# Refining a minibinder against a Desulfobacterales response regulatory domain

The target, a response regulatory domain-containing protein from Desulfobacterales: MKKVLVVDDDPDITLLVKTKLEKTGRYTVIFTNAGADTLRLAGSEKPDLILCDIDMPDKFGGDVARELGEDEDTRDIPVLFFSSLVSPGDIRDGMVGGRQMVSKSSAPEELIQRIDGMLA

The starting design, a 64-residue minibinder: SSLSRRARAEANDPISLPEARRIQRELARRLSLKELLVYVADRPKGYRLKRAIVEYIKEARRRQ

Structure prediction before any mutation:
Amino acid sequence: MKKVLVVDDDPDITLLVKTKLEKTGRYTVIFTNAGADTLRLAGSEKPDLILCDIDMPDKFGGDVARELGEDEDTRDIPVLFFSSLVSPGDIRDGMVGGRQMVSKSSAPEELIQRIDGMLA
Amino acid sequence: SSLSRRARAEANDPISLPEARRIQRELARRLSLKELLVYVADRPKGYRLKRAIVEYIKEARRRQ
């Protein structure tokens, strides 16, 4: 079973994503509502994928991803951004500016399909 | 709280809020919303500027 770390300051989002992913029977989900905790949790929990918001009050998701990429123990963990700052029309081949991204305004099934594809 | 202190520490840069807003407005004249999002994602520091840009993106999305 694959492990997903969900990073989003909105507890409604982390609860919703945890519920939907665990219902598939393919994922165990851990989460944090603080971007600053992500590197520590990624190192200790060793998730297979990190689903990360961009707009968090304590630390922007881009900075979180940069820290993960600079650390030997976490740099190989794929990061998928999950953001309200992007519309589905901005995304090309699952990417915005070279970053894997899903819009929070997309259908919920799109998120699950993207995680399935990245972890296949 | 510890989250508030960390956010303030990361926002401890030399750019004032009025200056961050001025720079954000200049970038918005040159860059699309998508390009502004990439700008925020790529820059290592500058919390006030990034915050100003994010708030601009949110407002622009709300009008659509």

The site combines hydrophobic target residues, including I54, F60, L85 and V86, with charged ones: D55, D63, R66, D90 and R99. The binder meets it mainly through its third and fourth helices and the loop between them.

All structures here are computed, and every verdict on binding comes from a prediction rather than a measurement. Each round makes one or two substitutions in the working design, the best binder so far, and is judged against it.

Round 1. How do S2R and D42N affect the bound state? Prediction: it is stabilised. In helix 3, binder D42 forms a salt bridge with target R99 and a backbone hydrogen bond to target R66. N42 instead hydrogen-bonds to the target's R99 and G97 backbone, while binder L37 loses touch with target I54. Position 2, in helix 1, has no steady contact before or after. Neither substitution can take sole credit, and both are carried forward.

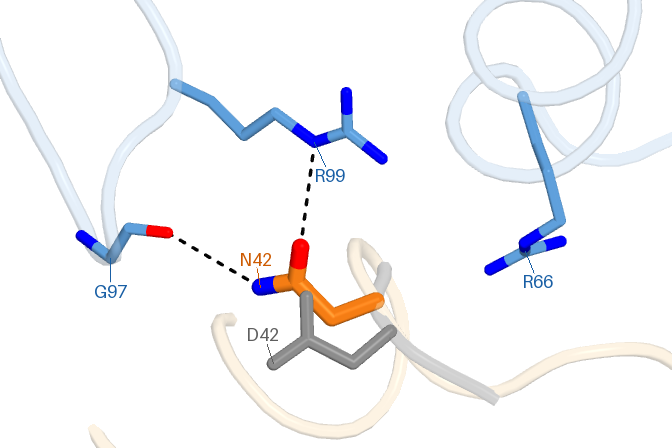
D42N beside target R66, G97 and R99, with the old side chain gray, the new one orange and target residues blue. The close-ups each come from a single predicted structure, whose polar contacts are dashed; the text counts only contacts that most of the models share.

Round 2. Is binding up, down or flat after R61L? Prediction: sharply down. In helix 4, binder R61 hydrogen-bonds to the backbone of target L85 and pairs with target D90. Leucine still touches L85 but can make neither polar interaction, and binder K34 stops resting against D90. Those losses probably explain the drop, and R61 stays.

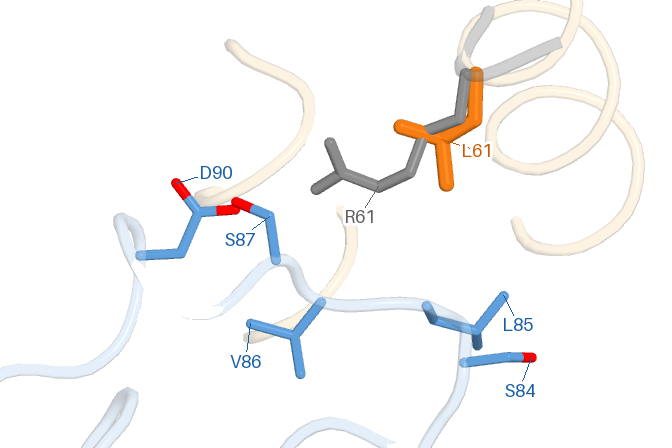
R61L with target L85, D90 and neighbouring residues.

Round 3. Do R43L and K58Y together damage the interface? Prediction: yes, binding likely suffers greatly. Binder R43, in the loop, only grazes target D63, whereas K58, in helix 4, forms a salt bridge with target D55 and lies against target L85. The variant cannot be placed reliably on the target, so there are no new contacts to read. Removing two positive charges near acidic residues may be responsible. Both substitutions are dropped.

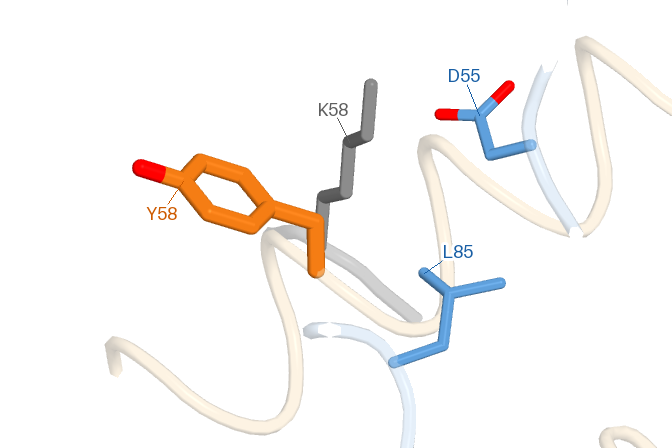
K58Y near target D55 and L85, with the variant laid onto the earlier design's pose.

Round 4. What does N42Y do to the bound state? Prediction: it is strongly destabilised. Binder N42 hydrogen-bonds to target G97 and R99, and with tyrosine no convincing bound arrangement emerges. The aromatic ring may be too bulky for a spot so close to the target's backbone. N42 stays.

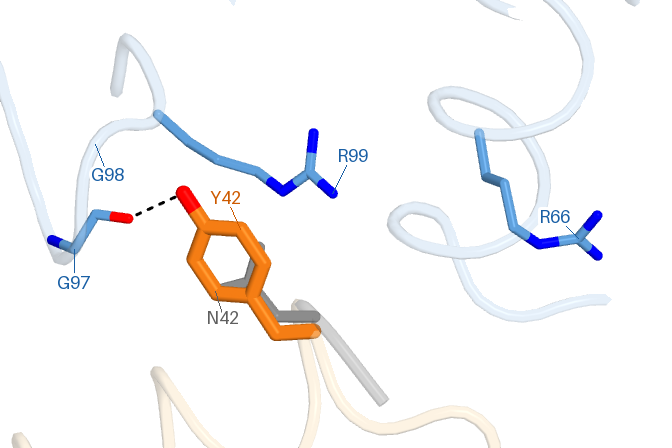
N42Y beside target R66, G97, G98 and R99.

Round 5. Up, down or flat: where does R43N leave binding? Prediction: about flat. Asparagine, like arginine, only brushes target D63 from the binder's loop, suggesting that this position does not need a positive charge. A salt bridge appears between binder R5 and target D37 without a clear benefit. The working design is unchanged.

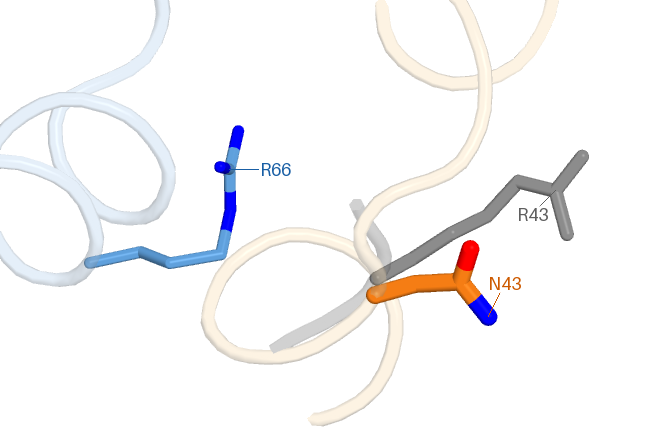
R43N shown with target R66.

Round 6. Is the interface harmed by R6Y and A9H? Prediction: no, binding likely holds. Both positions lie in the binder's first helix, and neither engages the target steadily before or after. The new rings apparently find nothing to grip, and they are not kept.

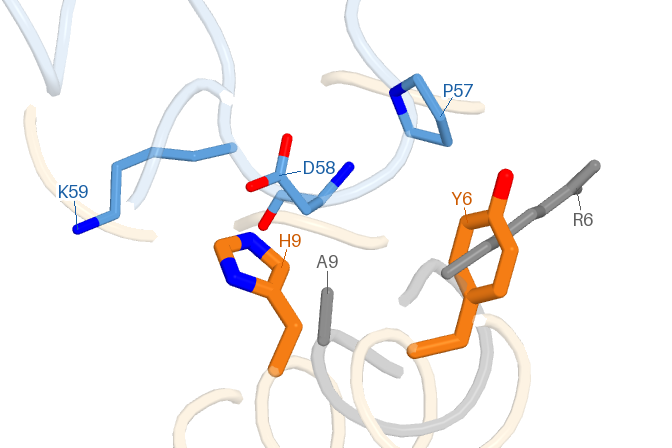
R6Y and A9H with target P57, D58 and K59.

Round 7. How does the bound state respond to K45G? Prediction: it is stabilised. This binder loop residue hydrogen-bonds to target D63 through its backbone, whether it is lysine or glycine, so the contacts do not explain the gain. Glycine allows backbone angles that other residues find strained, which might suit the loop. K45G joins the working design.

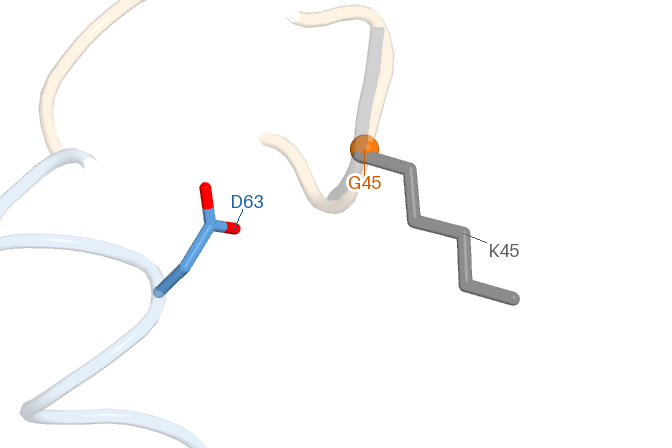
K45G beside target D63.

Round 8. Does binding rise, fall or stay level with K58L? Prediction: roughly level. Leucine gives up the salt bridge to target D55 but stays against target L85. Binder L37 also gains contact with target V96, and binder I57 with target L85, so hydrophobic contact may offset the lost charge pair. K58 is retained, although losing its charge alone seems insufficient to explain round 3.

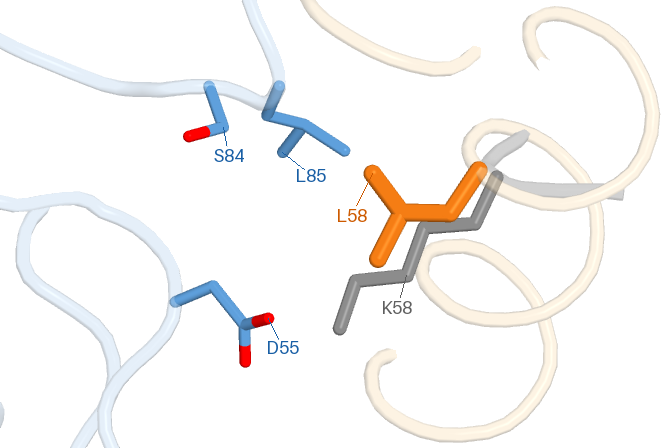
K58L with target D55, S84 and L85.

Round 9. Does R6K hurt the interface? Prediction: no, binding likely stays about the same. In the current working design, binder R6 rests against target P57, and the shorter lysine hardly reaches it. That contact appears to contribute little. R6 remains.

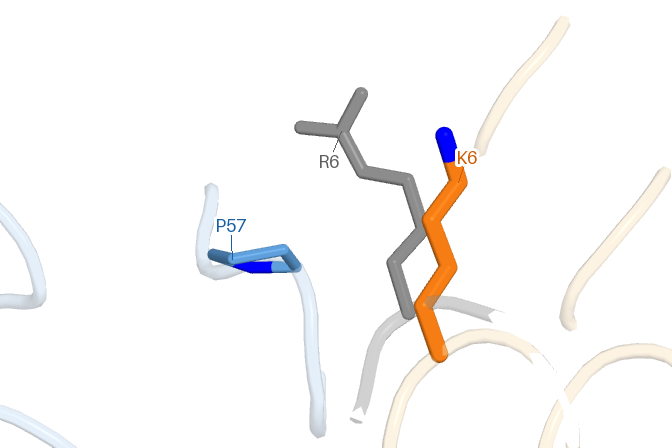
R6K near target P57.

Round 10. What is the impact of N42D and Y47G on the bound state? Prediction: it is destabilised. Binder Y47, in helix 4, lies against target P57 and F60 and hydrogen-bonds to the P57 backbone. Glycine leaves only a glancing contact with F60. Meanwhile, D42 trades asparagine's hydrogen bonds for a salt bridge to target R99 and a backbone bond to target R66, and binder I57 meets target L85. Losing the ring is the likelier cause, though this round cannot separate the two. Neither is kept.

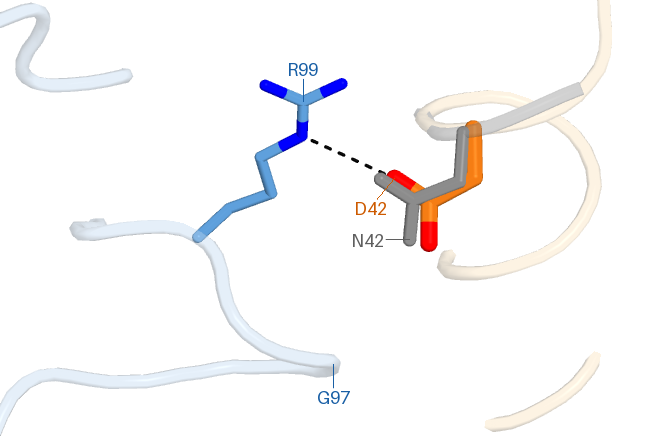
N42D beside target G97 and R99.

Round 11. Is binding up, down or flat after V54T? Prediction: essentially flat. Binder V54, in helix 4, touches target D55, F60 and L85. Threonine keeps these contacts, and binder I57 gains one with L85. Its similar branched shape probably explains why the added hydroxyl is tolerated. V54 stays.

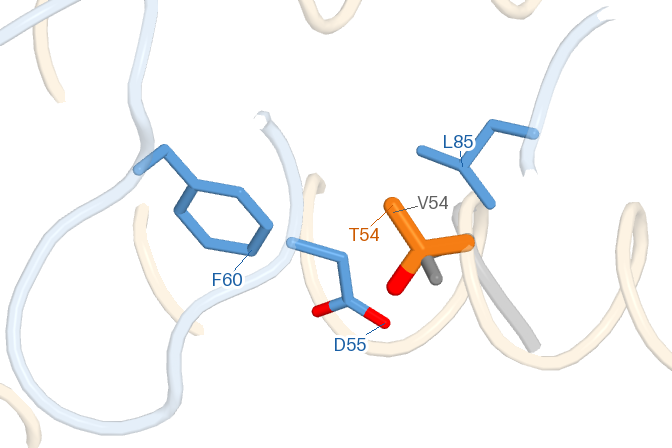
V54T among target D55, F60 and L85.

Round 12. Do R6V and K50M damage the interface? Prediction: yes, binding likely suffers badly. Binder R6 touches target P57, while K50, in helix 4, runs along target F60 and forms a salt bridge with target D63. The variant has no trustworthy modelled placement. Methionine cannot replace that charge pair, and position 6 has tolerated other changes, so suspicion falls on K50M, but it is not tested alone. Both are discarded.

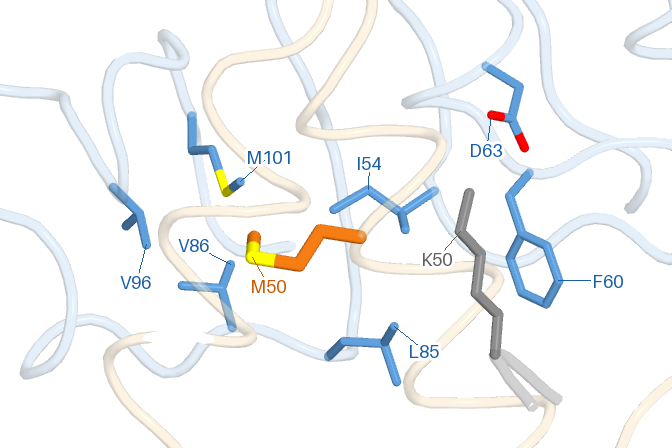
K50M laid onto the earlier design's pose, with target residues including F60, D63 and L85.

Round 13. How does A41L affect the bound state? Prediction: it is stabilised. Binder A41, in helix 3, offers a backbone hydrogen bond to target R99. Leucine reaches the target's I54, F81, R99 and M101, and its backbone bonds to target R66. It appears to fill a largely hydrophobic pocket that alanine leaves open, outweighing a close approach of like charges between binder E55 and target D55. A41L is carried forward.

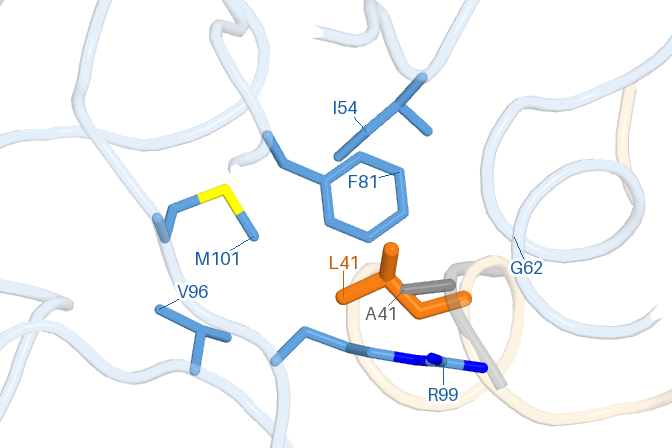
A41L with target residues including I54, F81, R99 and M101.

Round 14. Up, down or flat: binding after L41G? Prediction: far down. Glycine loses all of leucine's side-chain contacts, leaving a backbone hydrogen bond to target R99, and binder N42 loses its backbone bond to target R66. An emptied pocket is the likely cause, perhaps compounded by glycine loosening the helix. L41 stays.

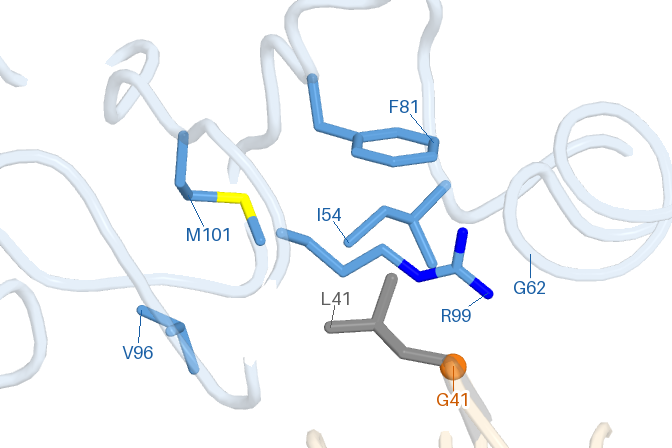
L41G with target residues including I54, F81, R99 and M101.

Round 15. Does N42D on its own harm the interface? Prediction: no, binding likely holds. Aspartate keeps the backbone bond to target R66 and exchanges a hydrogen bond to target G97 for a salt bridge with target R99. This even trade points towards S2R in round 1 and Y47G in round 10 as the influential substitutions, although the neighbouring position 41 has since changed. N42 is retained.

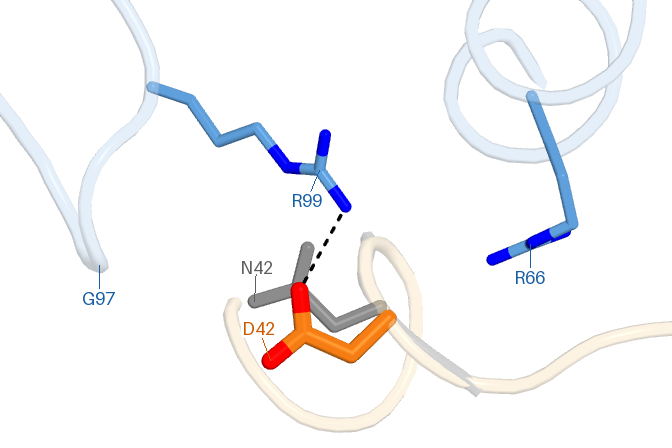
N42D beside target R66, G97 and R99.

Round 16. What does L37N do to the bound state? Prediction: it is greatly destabilised. Binder L37, in helix 3, nestles against target I54, L85 and V86. With asparagine, no dependable complex is found. A polar amide is probably a poor match for these hydrophobic side chains, which offer it no hydrogen-bond partner. L37 stays.

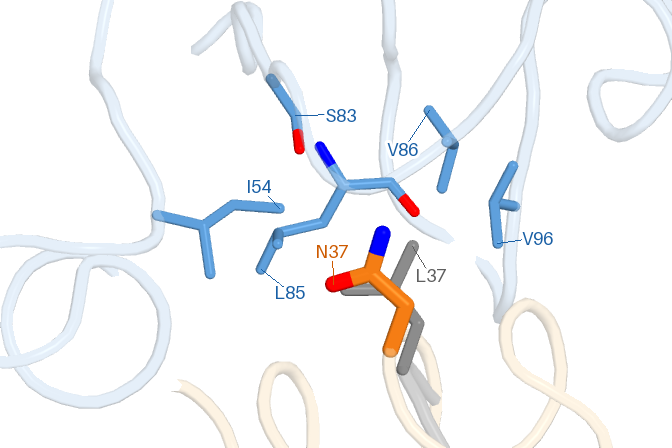
L37N with target residues including I54, L85 and V86.

The best design overall comes from round 13 and carries S2R, D42N, K45G and A41L. Its predicted binding is far better than the starting design's, and its interface is modelled with confidence. In this complex, binder R2 touches target P57 and hydrogen-bonds to the backbone of target D9.

The final sequence: SRLSRRARAEANDPISLPEARRIQRELARRLSLKELLVYVLNRPGGYRLKRAIVEYIKEARRRQ

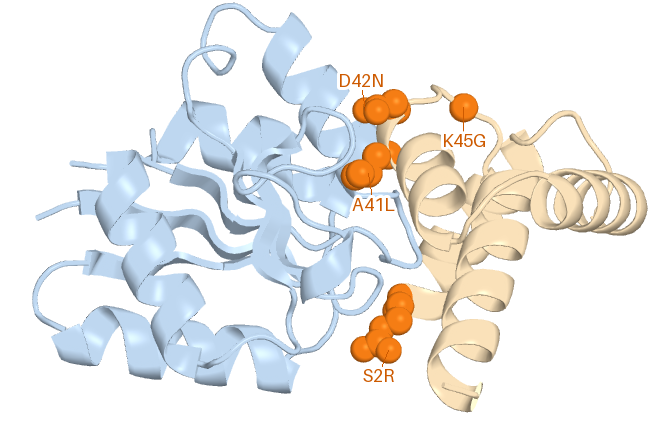
The whole final complex, with the target pale blue, the binder pale orange and the side chains that differ from the start as orange spheres.

What does this target want from a binder? The predictions favor hydrophobic side chains on helix 3: leucine at 37 against target I54, L85 and V86, and leucine at 41 reaching target F81 and M101. Beside them, they favor a compact polar residue at binder position 42, either asparagine or aspartate, and glycine at loop position 45.

On helix 4, they favor arginine at 61 to engage the target's D90 and L85 backbone. Tyrosine at 47 and lysine at 50, both against target F60, also look worth keeping, as does arginine at 2 in helix 1, though that evidence comes from paired substitutions. Binder positions 6, 9, 43, 54 and 58 each tolerate at least one alternative with no predicted gain.

The changes to avoid in the binder, by these predictions, are a polar residue at 37, an emptied pocket at 41, a bulky ring at 42 and a hydrophobic replacement for R61. The pairs R43L with K58Y and R6V with K50M, each removing two positive charges, are also strongly disfavored.